Mutating a minibinder against the immunity protein Tai4

The target was Tai4, a type VI secretion system amidase immunity protein from Burkholderiaceae.

Target sequence: MKGCRKFVVCIGLGMLAAGADAQSQDQMQKLASLGVNLAGSNARIASDVCQIDKARIDAYKEASHKQFANDANFAVDWAAGWQKAQVTVTGYAQMKNRDPAGYERQKAATCSDLEKKLG

Starting design: DLEDLFDASSEERRRRRRERRRLLRKYFREAREELQLHLRFTRRVFNSLADDDDDEDREDFRRKFERALEEYIEEFFRQFRELEREIRRQ

The two are predicted to dock like this:
Amino acid sequence: MKGCRKFVVCIGLGMLAAGADAQSQDQMQKLASLGVNLAGSNARIASDVCQIDKARIDAYKEASHKQFANDANFAVDWAAGWQKAQVTVTGYAQMKNRDPAGYERQKAATCSDLEKKLG
Amino acid sequence: DLEDLFDASSEERRRRRRERRRLLRKYFREAREELQLHLRFTRRVFNSLADDDDDEDREDFRRKFERALEEYIEEFFRQFRELEREIRRQ
Repeated sequence: MKGCRKFVVCIGLGMLAAGADAQSQDQMQKLASLGVNLAGSNARIASDVCQIDKARIDAYKEASHKQFANDANFAVDWAAGWQKAQVTVTGYAQMKNRDPAGYERQKAATCSDLEKKLG
Repeated sequence: DLEDLFDASSEERRRRRRERRRLLRKYFREAREELQLHLRFTRRVFNSLADDDDDEDREDFRRKFERALEEYIEEFFRQFRELEREIRRQ
């Protein structure tokens, strides 16, 4: 009889299953939230640096919503990512003012990456 | 038959666990891809401005940019590491 924990196993089995489901849902929510935040940041660069049209940005936003469907706070996370990218947008503006030729090279590479991402 | 019902319940739990793991790996991969893309953009800016940093205003901008990038990335990696550990313990 030593080492037998039947009482604990029987009670804990139901609780473990419920706890595992709640933990996994929370983990998926957190990953989805991070993905949406980053997608909003990338969309800001597509918009303000590459001048990709609003319809394509909106399609990418909708695709991101579906891609990261577990994010219960999609609109908030997207907006936060969009706002955080302001530092990067400002960086491109400074690059343009100081080295216009270098700016055009970096913009071309950046927008090529985003054209591939957005399709 | 009680054994059949118990076996069916066990198989359903295994199926749900496999599906959850697949979804977690999918979100992990997809979020990482978004991060890698954005890192390309921030690095292009950083490298370009670092080449011309004899101006005090440019140095201050570079420091602020680096801090913002570090905070964003560190929080992202911290959450990924914690989630990876939790998944492996299951």

Every structure and outcome here was computed, so each is a plausible prediction that no experiment has checked.

The starting design, a 90-residue minibinder, laid two helices across a mostly helical face of Tai4. Along its first helix, Tyr27 rested against target Met28, Leu31 and Phe68, Glu34 reached target Asn42, Tyr60 and Lys117, and Phe41 sat among target Ile45, Thr110, Asp113 and Leu114. Its second helix set Phe61 against target Thr90 and Gly91, and Phe76 against target Leu34 and Leu38. This design served as the initial lead.

Design 1. The model placed Y27E, H38Y, Y72S and I87S together about level with the current lead, which was kept. Binder Glu27 retained only target Leu31 from the tyrosine's broad footprint, and Ser72 left target Asn37 and Leu38. The larger binder Tyr38, however, reached target Leu38, Ile45 and Lys84 and hydrogen-bonded to Thr88, perhaps offsetting those losses.

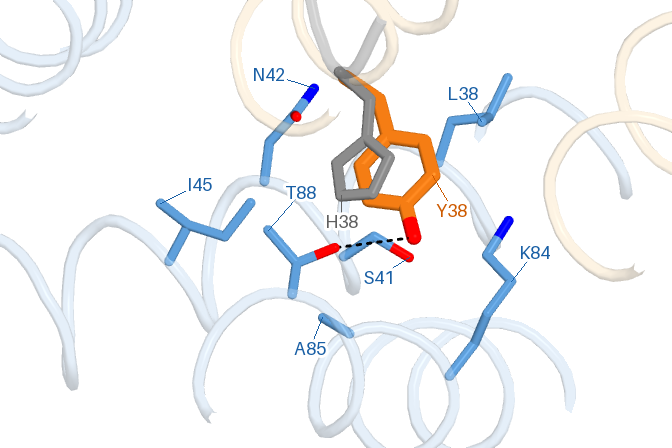
H38Y near target Ser41, Ile45 and Thr88, with the old side chain in gray, the new one in orange and target residues in blue. These views use one predicted model apiece and draw its polar contacts as dashes; the text follows the consensus of the predictions, so the two can differ.

Design 2. Swapping in F41W, T42I, D52Q and R58K left a far weaker predicted binder. Binder Trp41 kept the phenylalanine's neighbors and added a hydrogen bond to target Asp113. Elsewhere, binder Glu30 lost target Gln67 and Phe68, and Tyr27 lost its bond to the backbone of target Asn70. The bulky indole may have disturbed the fit, but the contacts do not readily explain so large a drop.

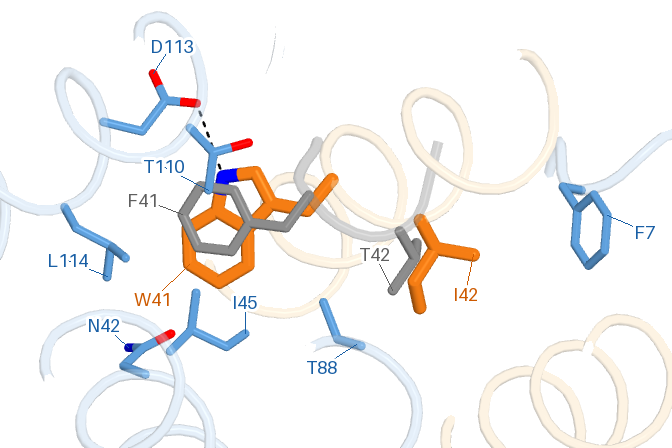
F41W and T42I beside target Ile45, Thr88, Thr110 and Asp113.

Design 3. The variant with F41H, F61Y, F80P and Q90R was computed to be weaker than the current lead. The binder shifted, its His41 no longer reached target Asp113 or Leu114, and its Tyr61 found no lasting partner. Proline lacks the backbone NH that a helix needs, so binder Pro80 may also have strained the second helix.

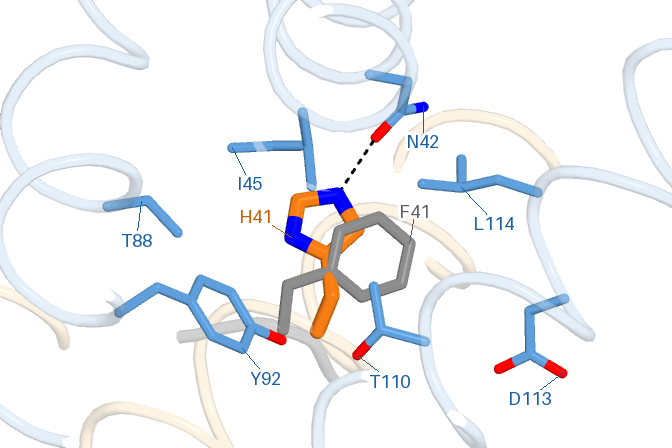
F41H among target Asn42, Ile45, Thr110 and Leu114.

Design 4. Predicted binding after Y27T, L37Q, R44L and V45T was on par with the current lead, which stayed. Binder Thr27 touched only target Leu31, Leu44 gave up the salt bridge to target Asp113, and Thr45 disengaged. In the shifted pose, binder Gln37 hydrogen-bonded to target Lys117, while His38 and Phe41 nestled against target Asn42, which may have compensated.

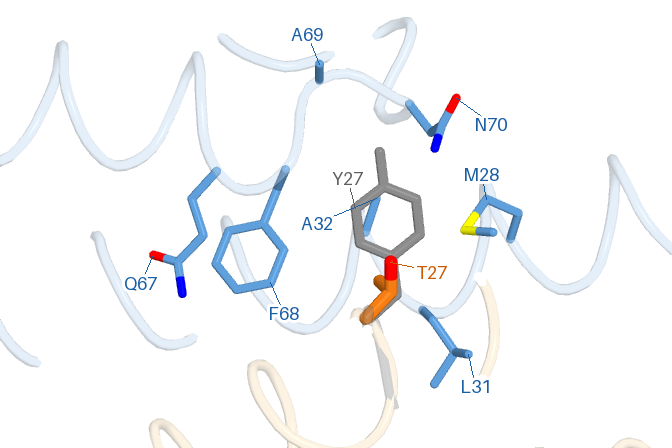
Y27T facing target Met28, Leu31, Phe68 and Asn70.

Design 5. Modelling put L35T, R58H, F65H and E86I below the current lead. Binder His58 replaced a like-charge encounter with target Arg98 by a hydrogen bond, and His65 bonded to the backbone of target Val87. Against that, binder Phe76 lost target Leu34, and the more polar Thr35 now faced target Leu38. The new bonds may not have repaid the loss of hydrophobic packing.

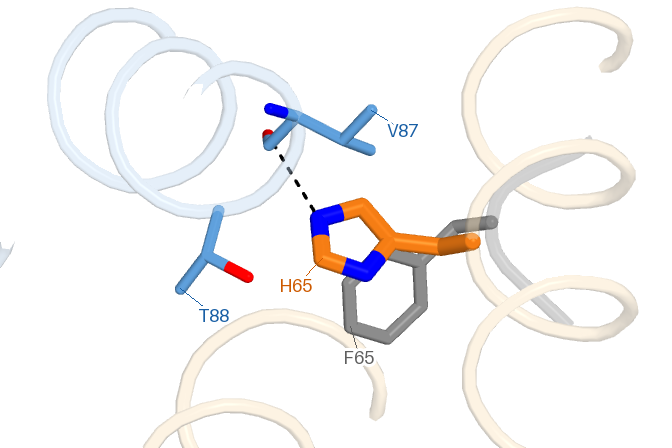
F65H next to target Val87 and Thr88.

Design 6. Introducing E34D, L35I, F61E and L83F weakened predicted binding. Binder Asp34, one carbon shorter than glutamate, still reached target Asn42 and Lys117 but lost Ala39, Tyr60 and Phe68. Binder Glu61 left the surface at target Thr90 and Gly91, and the pose moved. Either loss could have outweighed the new contact between binder Phe83 and target Gln27.

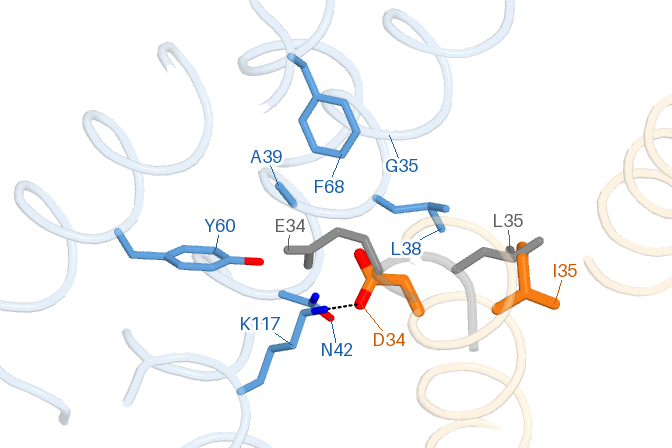
E34D and L35I near target Leu38, Asn42, Tyr60 and Lys117.

Design 7. Built with R20G, R58D, F65L and L83D, this design was predicted to be about as strong as the current lead and did not replace it. Binder Gly20 forfeited the salt bridge to target Asp21 and the hydrogen bond to Ser24. At the other end, binder Asp58 turned repulsion from target Arg98 into a salt bridge, plausibly an even trade.

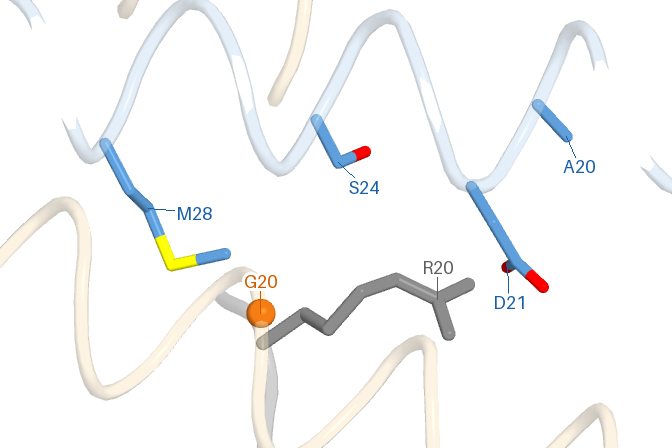
R20G opposite target Asp21, Ser24 and Met28.

Design 8. With L37I, F41I, T42V and F61L, computed binding roughly matched the current lead, so the lead was retained. In a shifted pose, binder Ile41 still lay against target Ile45, Thr110 and Leu114 and added Tyr92, while binder Leu61 held target Thr90 but not Gly91. Aliphatic side chains apparently could stand in for both rings.

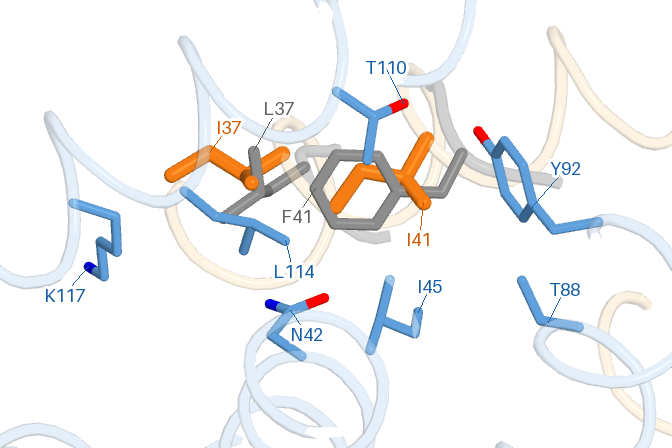
F41I and L37I among target Ile45, Tyr92, Leu114 and Lys117.

Design 9. The prediction for R20Q, E34S, F61A and L83A fell below the current lead. Binder Ser34 kept target Leu38 and a backbone bond to Asn42, but could not reach Tyr60 or Lys117. Binder Ala61 lost its partners, and Gln20 and Ala83 only grazed the target. Shortening so many interface side chains probably removed too much contact.

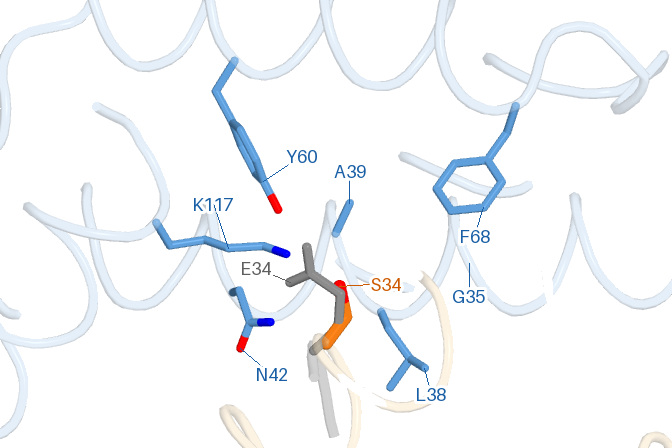
E34S facing target Leu38, Asn42, Tyr60 and Lys117.

Design 10. Substituting A31P, R40T, F41H and F76P gave a weaker binder in the model. Binder Thr40 dropped the salt bridge to target Asp113, and His41 lost target Ile45 and Leu114. Both prolines fell within helices, where they may have distorted the backbone, and binder Tyr27 came away from target Leu31 and Phe68.

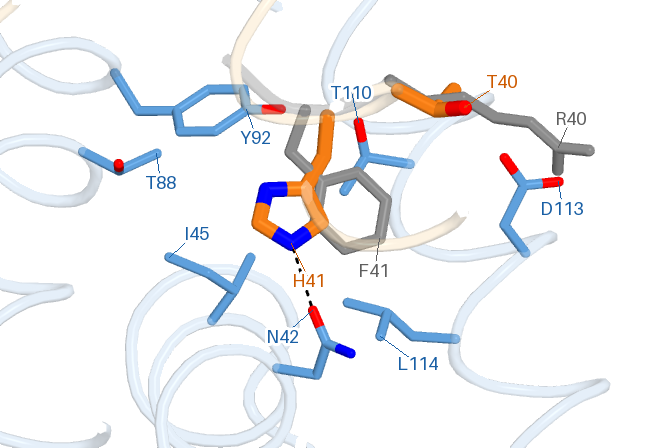
F41H and R40T near target Ile45, Thr110 and Asp113.

Design 11. The variant carrying D1S, L5V, L83A and Q90I was the stronger predicted binder and became the current lead, with all four mutations carried forward. Binder positions 1 and 5 stayed clear of the target, Ala83 still met target Leu31, and Ile90 merely brushed target Ser24. Binder Tyr27 picked up target Ala32, but these small changes do not explain the gain.

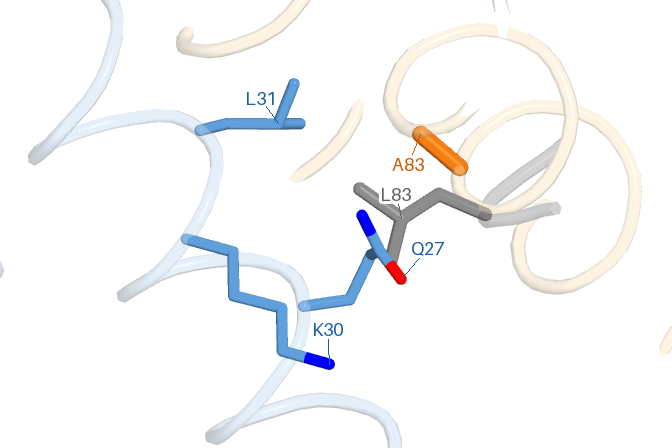
L83A beside target Gln27, Lys30 and Leu31.

Design 12. Expected binding after L24Y, E30W, L49Q and F80W was worse than that of the current lead. Binder Tyr24 extended to target Leu31, while Trp80 and Ala83 lost that residue. Binder Trp30 reached only the glutamate's former partners, target Gln67 and Phe68, and Glu34 lost target Phe68. The larger rings seem to have displaced neighbors while adding little.

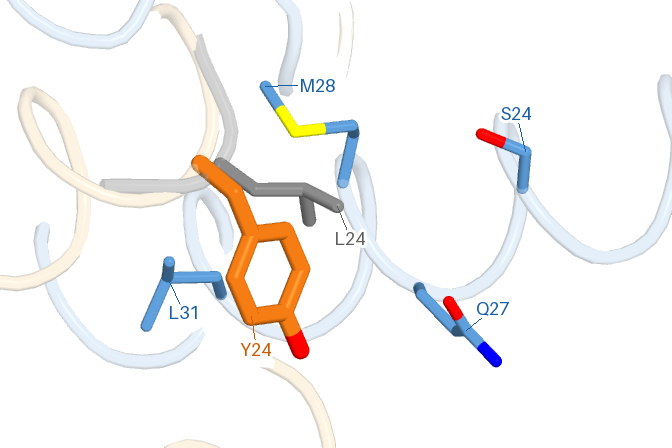
L24Y against target Gln27, Met28 and Leu31.

Design 13. The model set L23F, L24Y, L35M and R44Q far below the current lead. The three mutated leucine positions kept their partners. Binder Gln44 bonded to target Gln106 but gave up Ala109, Thr110 and the Asp113 salt bridge, and binder Phe41 lost target Ile45. Design 4 had tolerated losing that arginine, so its removal is at most a partial explanation.

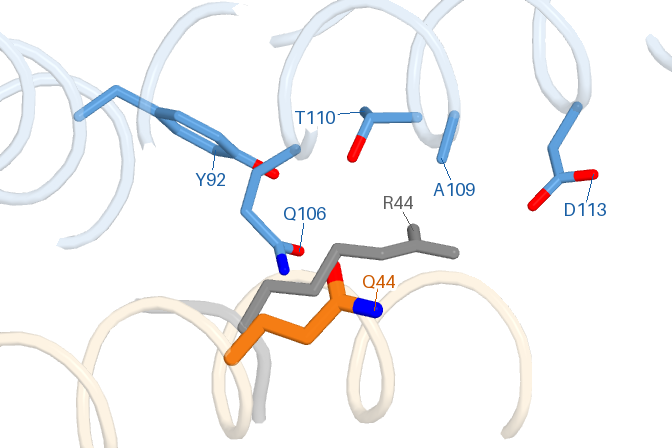
R44Q near target Gln106, Thr110 and Asp113.

Design 14. Bringing in Y27Q, F28Y, L37M and E82F lowered predicted affinity. Binder Gln27 kept most of the tyrosine's neighbors but lost the bond to the backbone of target Asn70. Binder Phe61 also left target Gln94, and Ala83 left target Leu31. Greater losses at binder position 27 had been tolerated in designs 1 and 4, so the cause remained unclear.

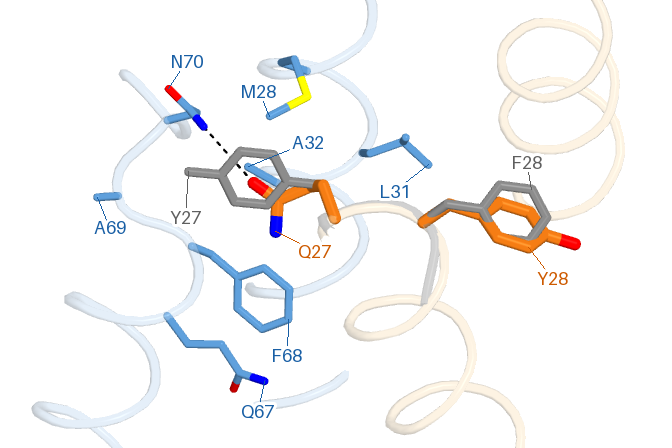
Y27Q and F28Y beside target Met28, Leu31, Phe68 and Asn70.

Design 15. The design with E34D, H38Q, F76L and Q79M was modelled as weaker than the current lead. Binder Asp34 again fell short of target Ala39, Tyr60 and Phe68. Binder Gln38 kept a bond to target Asn42 but left Ser41 and Ile45, and binder Leu76 lost target Leu38. The center of the interface thinned, probably by more than binder Met79 made up at target Leu31.

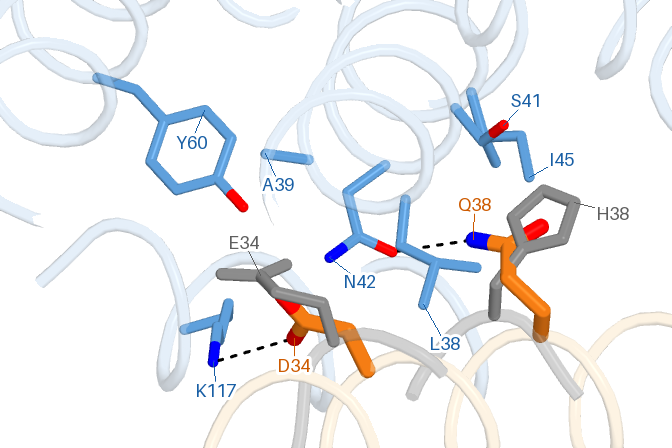
E34D and H38Q around target Ser41, Asn42, Tyr60 and Lys117.

Design 16. After E34D, F76L, F77K and E86N, computed binding was poorer than that of the current lead. Binder Asp34 preserved the salt bridge to target Lys117 but missed Tyr60, suggesting that reach mattered as well as charge. Binder Leu76 lost target Leu34 and only skimmed Leu38, and binder Asn86 gave up the hydrogen bond to target Ser24.

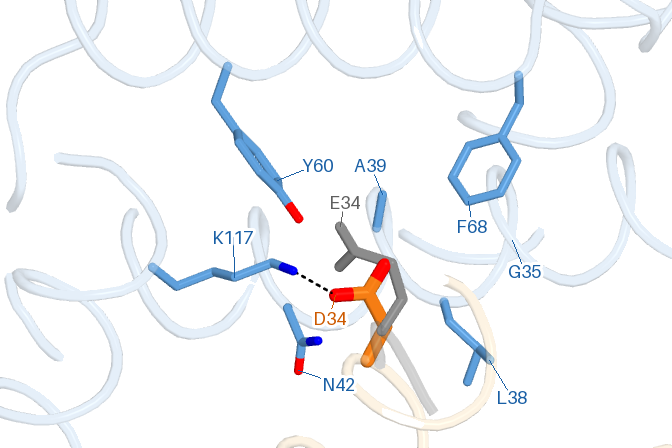
E34D near target Asn42, Tyr60, Phe68 and Lys117.

Design 17. The model ranked R13L, K26R, F41Y and F61W above the current lead, and all four were carried forward. Binder Tyr41 kept target Ile45 and Thr110, added Thr88, and hydrogen-bonded to Asn42 as binder His38 let go of it. Binder Trp61 spread across target Val87, Thr90, Gly91 and Gln94, bonding to the Val87 backbone. Binder Leu13 made no stable contact, and Arg26 lost the lysine's bond to target Gln67. The two rings, each pairing packing with a hydrogen bond, are the likeliest contributors, though neither was tested alone.

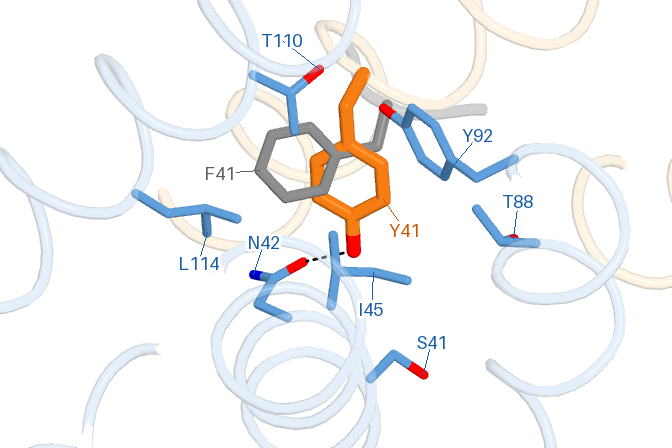
F41Y among target Asn42, Ile45, Thr88 and Thr110.

Design 18. Adding Y27H, L37F, R44M and E86Y left a much weaker predicted binder. Binder His27 lost target Ala32 and Phe68, Phe37 lost target Asn42, and Met44 kept only target Gln106. Binder Trp61 also lost its bond to the backbone of target Val87. Losses spread along the interface probably added up.

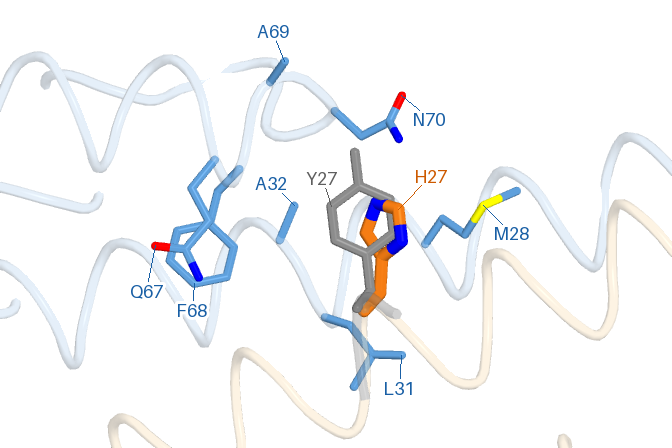
Y27H facing target Met28, Leu31, Phe68 and Asn70.

Design 17 was the best overall, with a confidently predicted interface and stronger computed binding than the start. It carried D1S, L5V, R13L, K26R, F41Y, F61W, L83A and Q90I.

Final design: SLEDVFDASSEELRRRRRERRRLLRRYFREAREELQLHLRYTRRVFNSLADDDDDEDREDWRRKFERALEEYIEEFFRQFREAEREIRRI

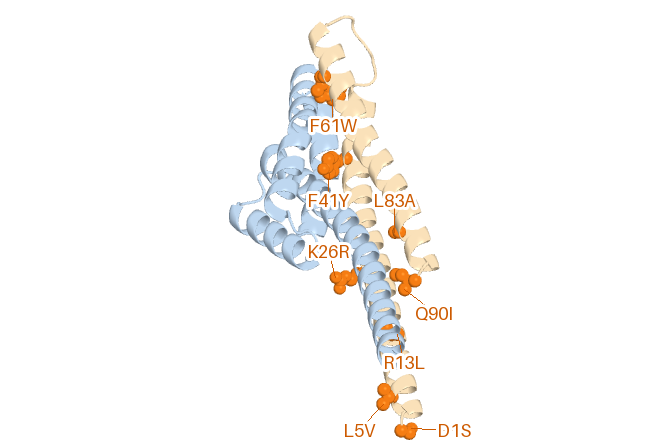
The whole final complex, with the target in pale blue, the binder in pale orange and side chains that differ from the start as orange spheres.

Mutations always came in groups, so what Tai4 wants at any one position is an inference. The predictions favor glutamate at binder position 34, long enough to link target Asn42, Tyr60 and Lys117; every design that shortened it fared worse. At binder position 41 they favor a largely hydrophobic side chain against target Ile45 and Thr110, with tyrosine in the best design and phenylalanine or isoleucine acceptable. At binder position 61 they favor tryptophan over target Val87, Thr90 and Gly91, with phenylalanine or leucine tolerated. They also favor keeping binder Leu35 against target Leu38 and binder Phe76 against target Leu34.

Binder Tyr27, on the hydrophobic patch around target Leu31, and binder Arg44, paired with target Asp113, appear worth keeping, although each was replaced at least once without a net predicted loss. The predictions argue against histidine or tryptophan at binder position 41, alanine, glutamate or tyrosine at 61, tyrosine at 24, and proline within either helix.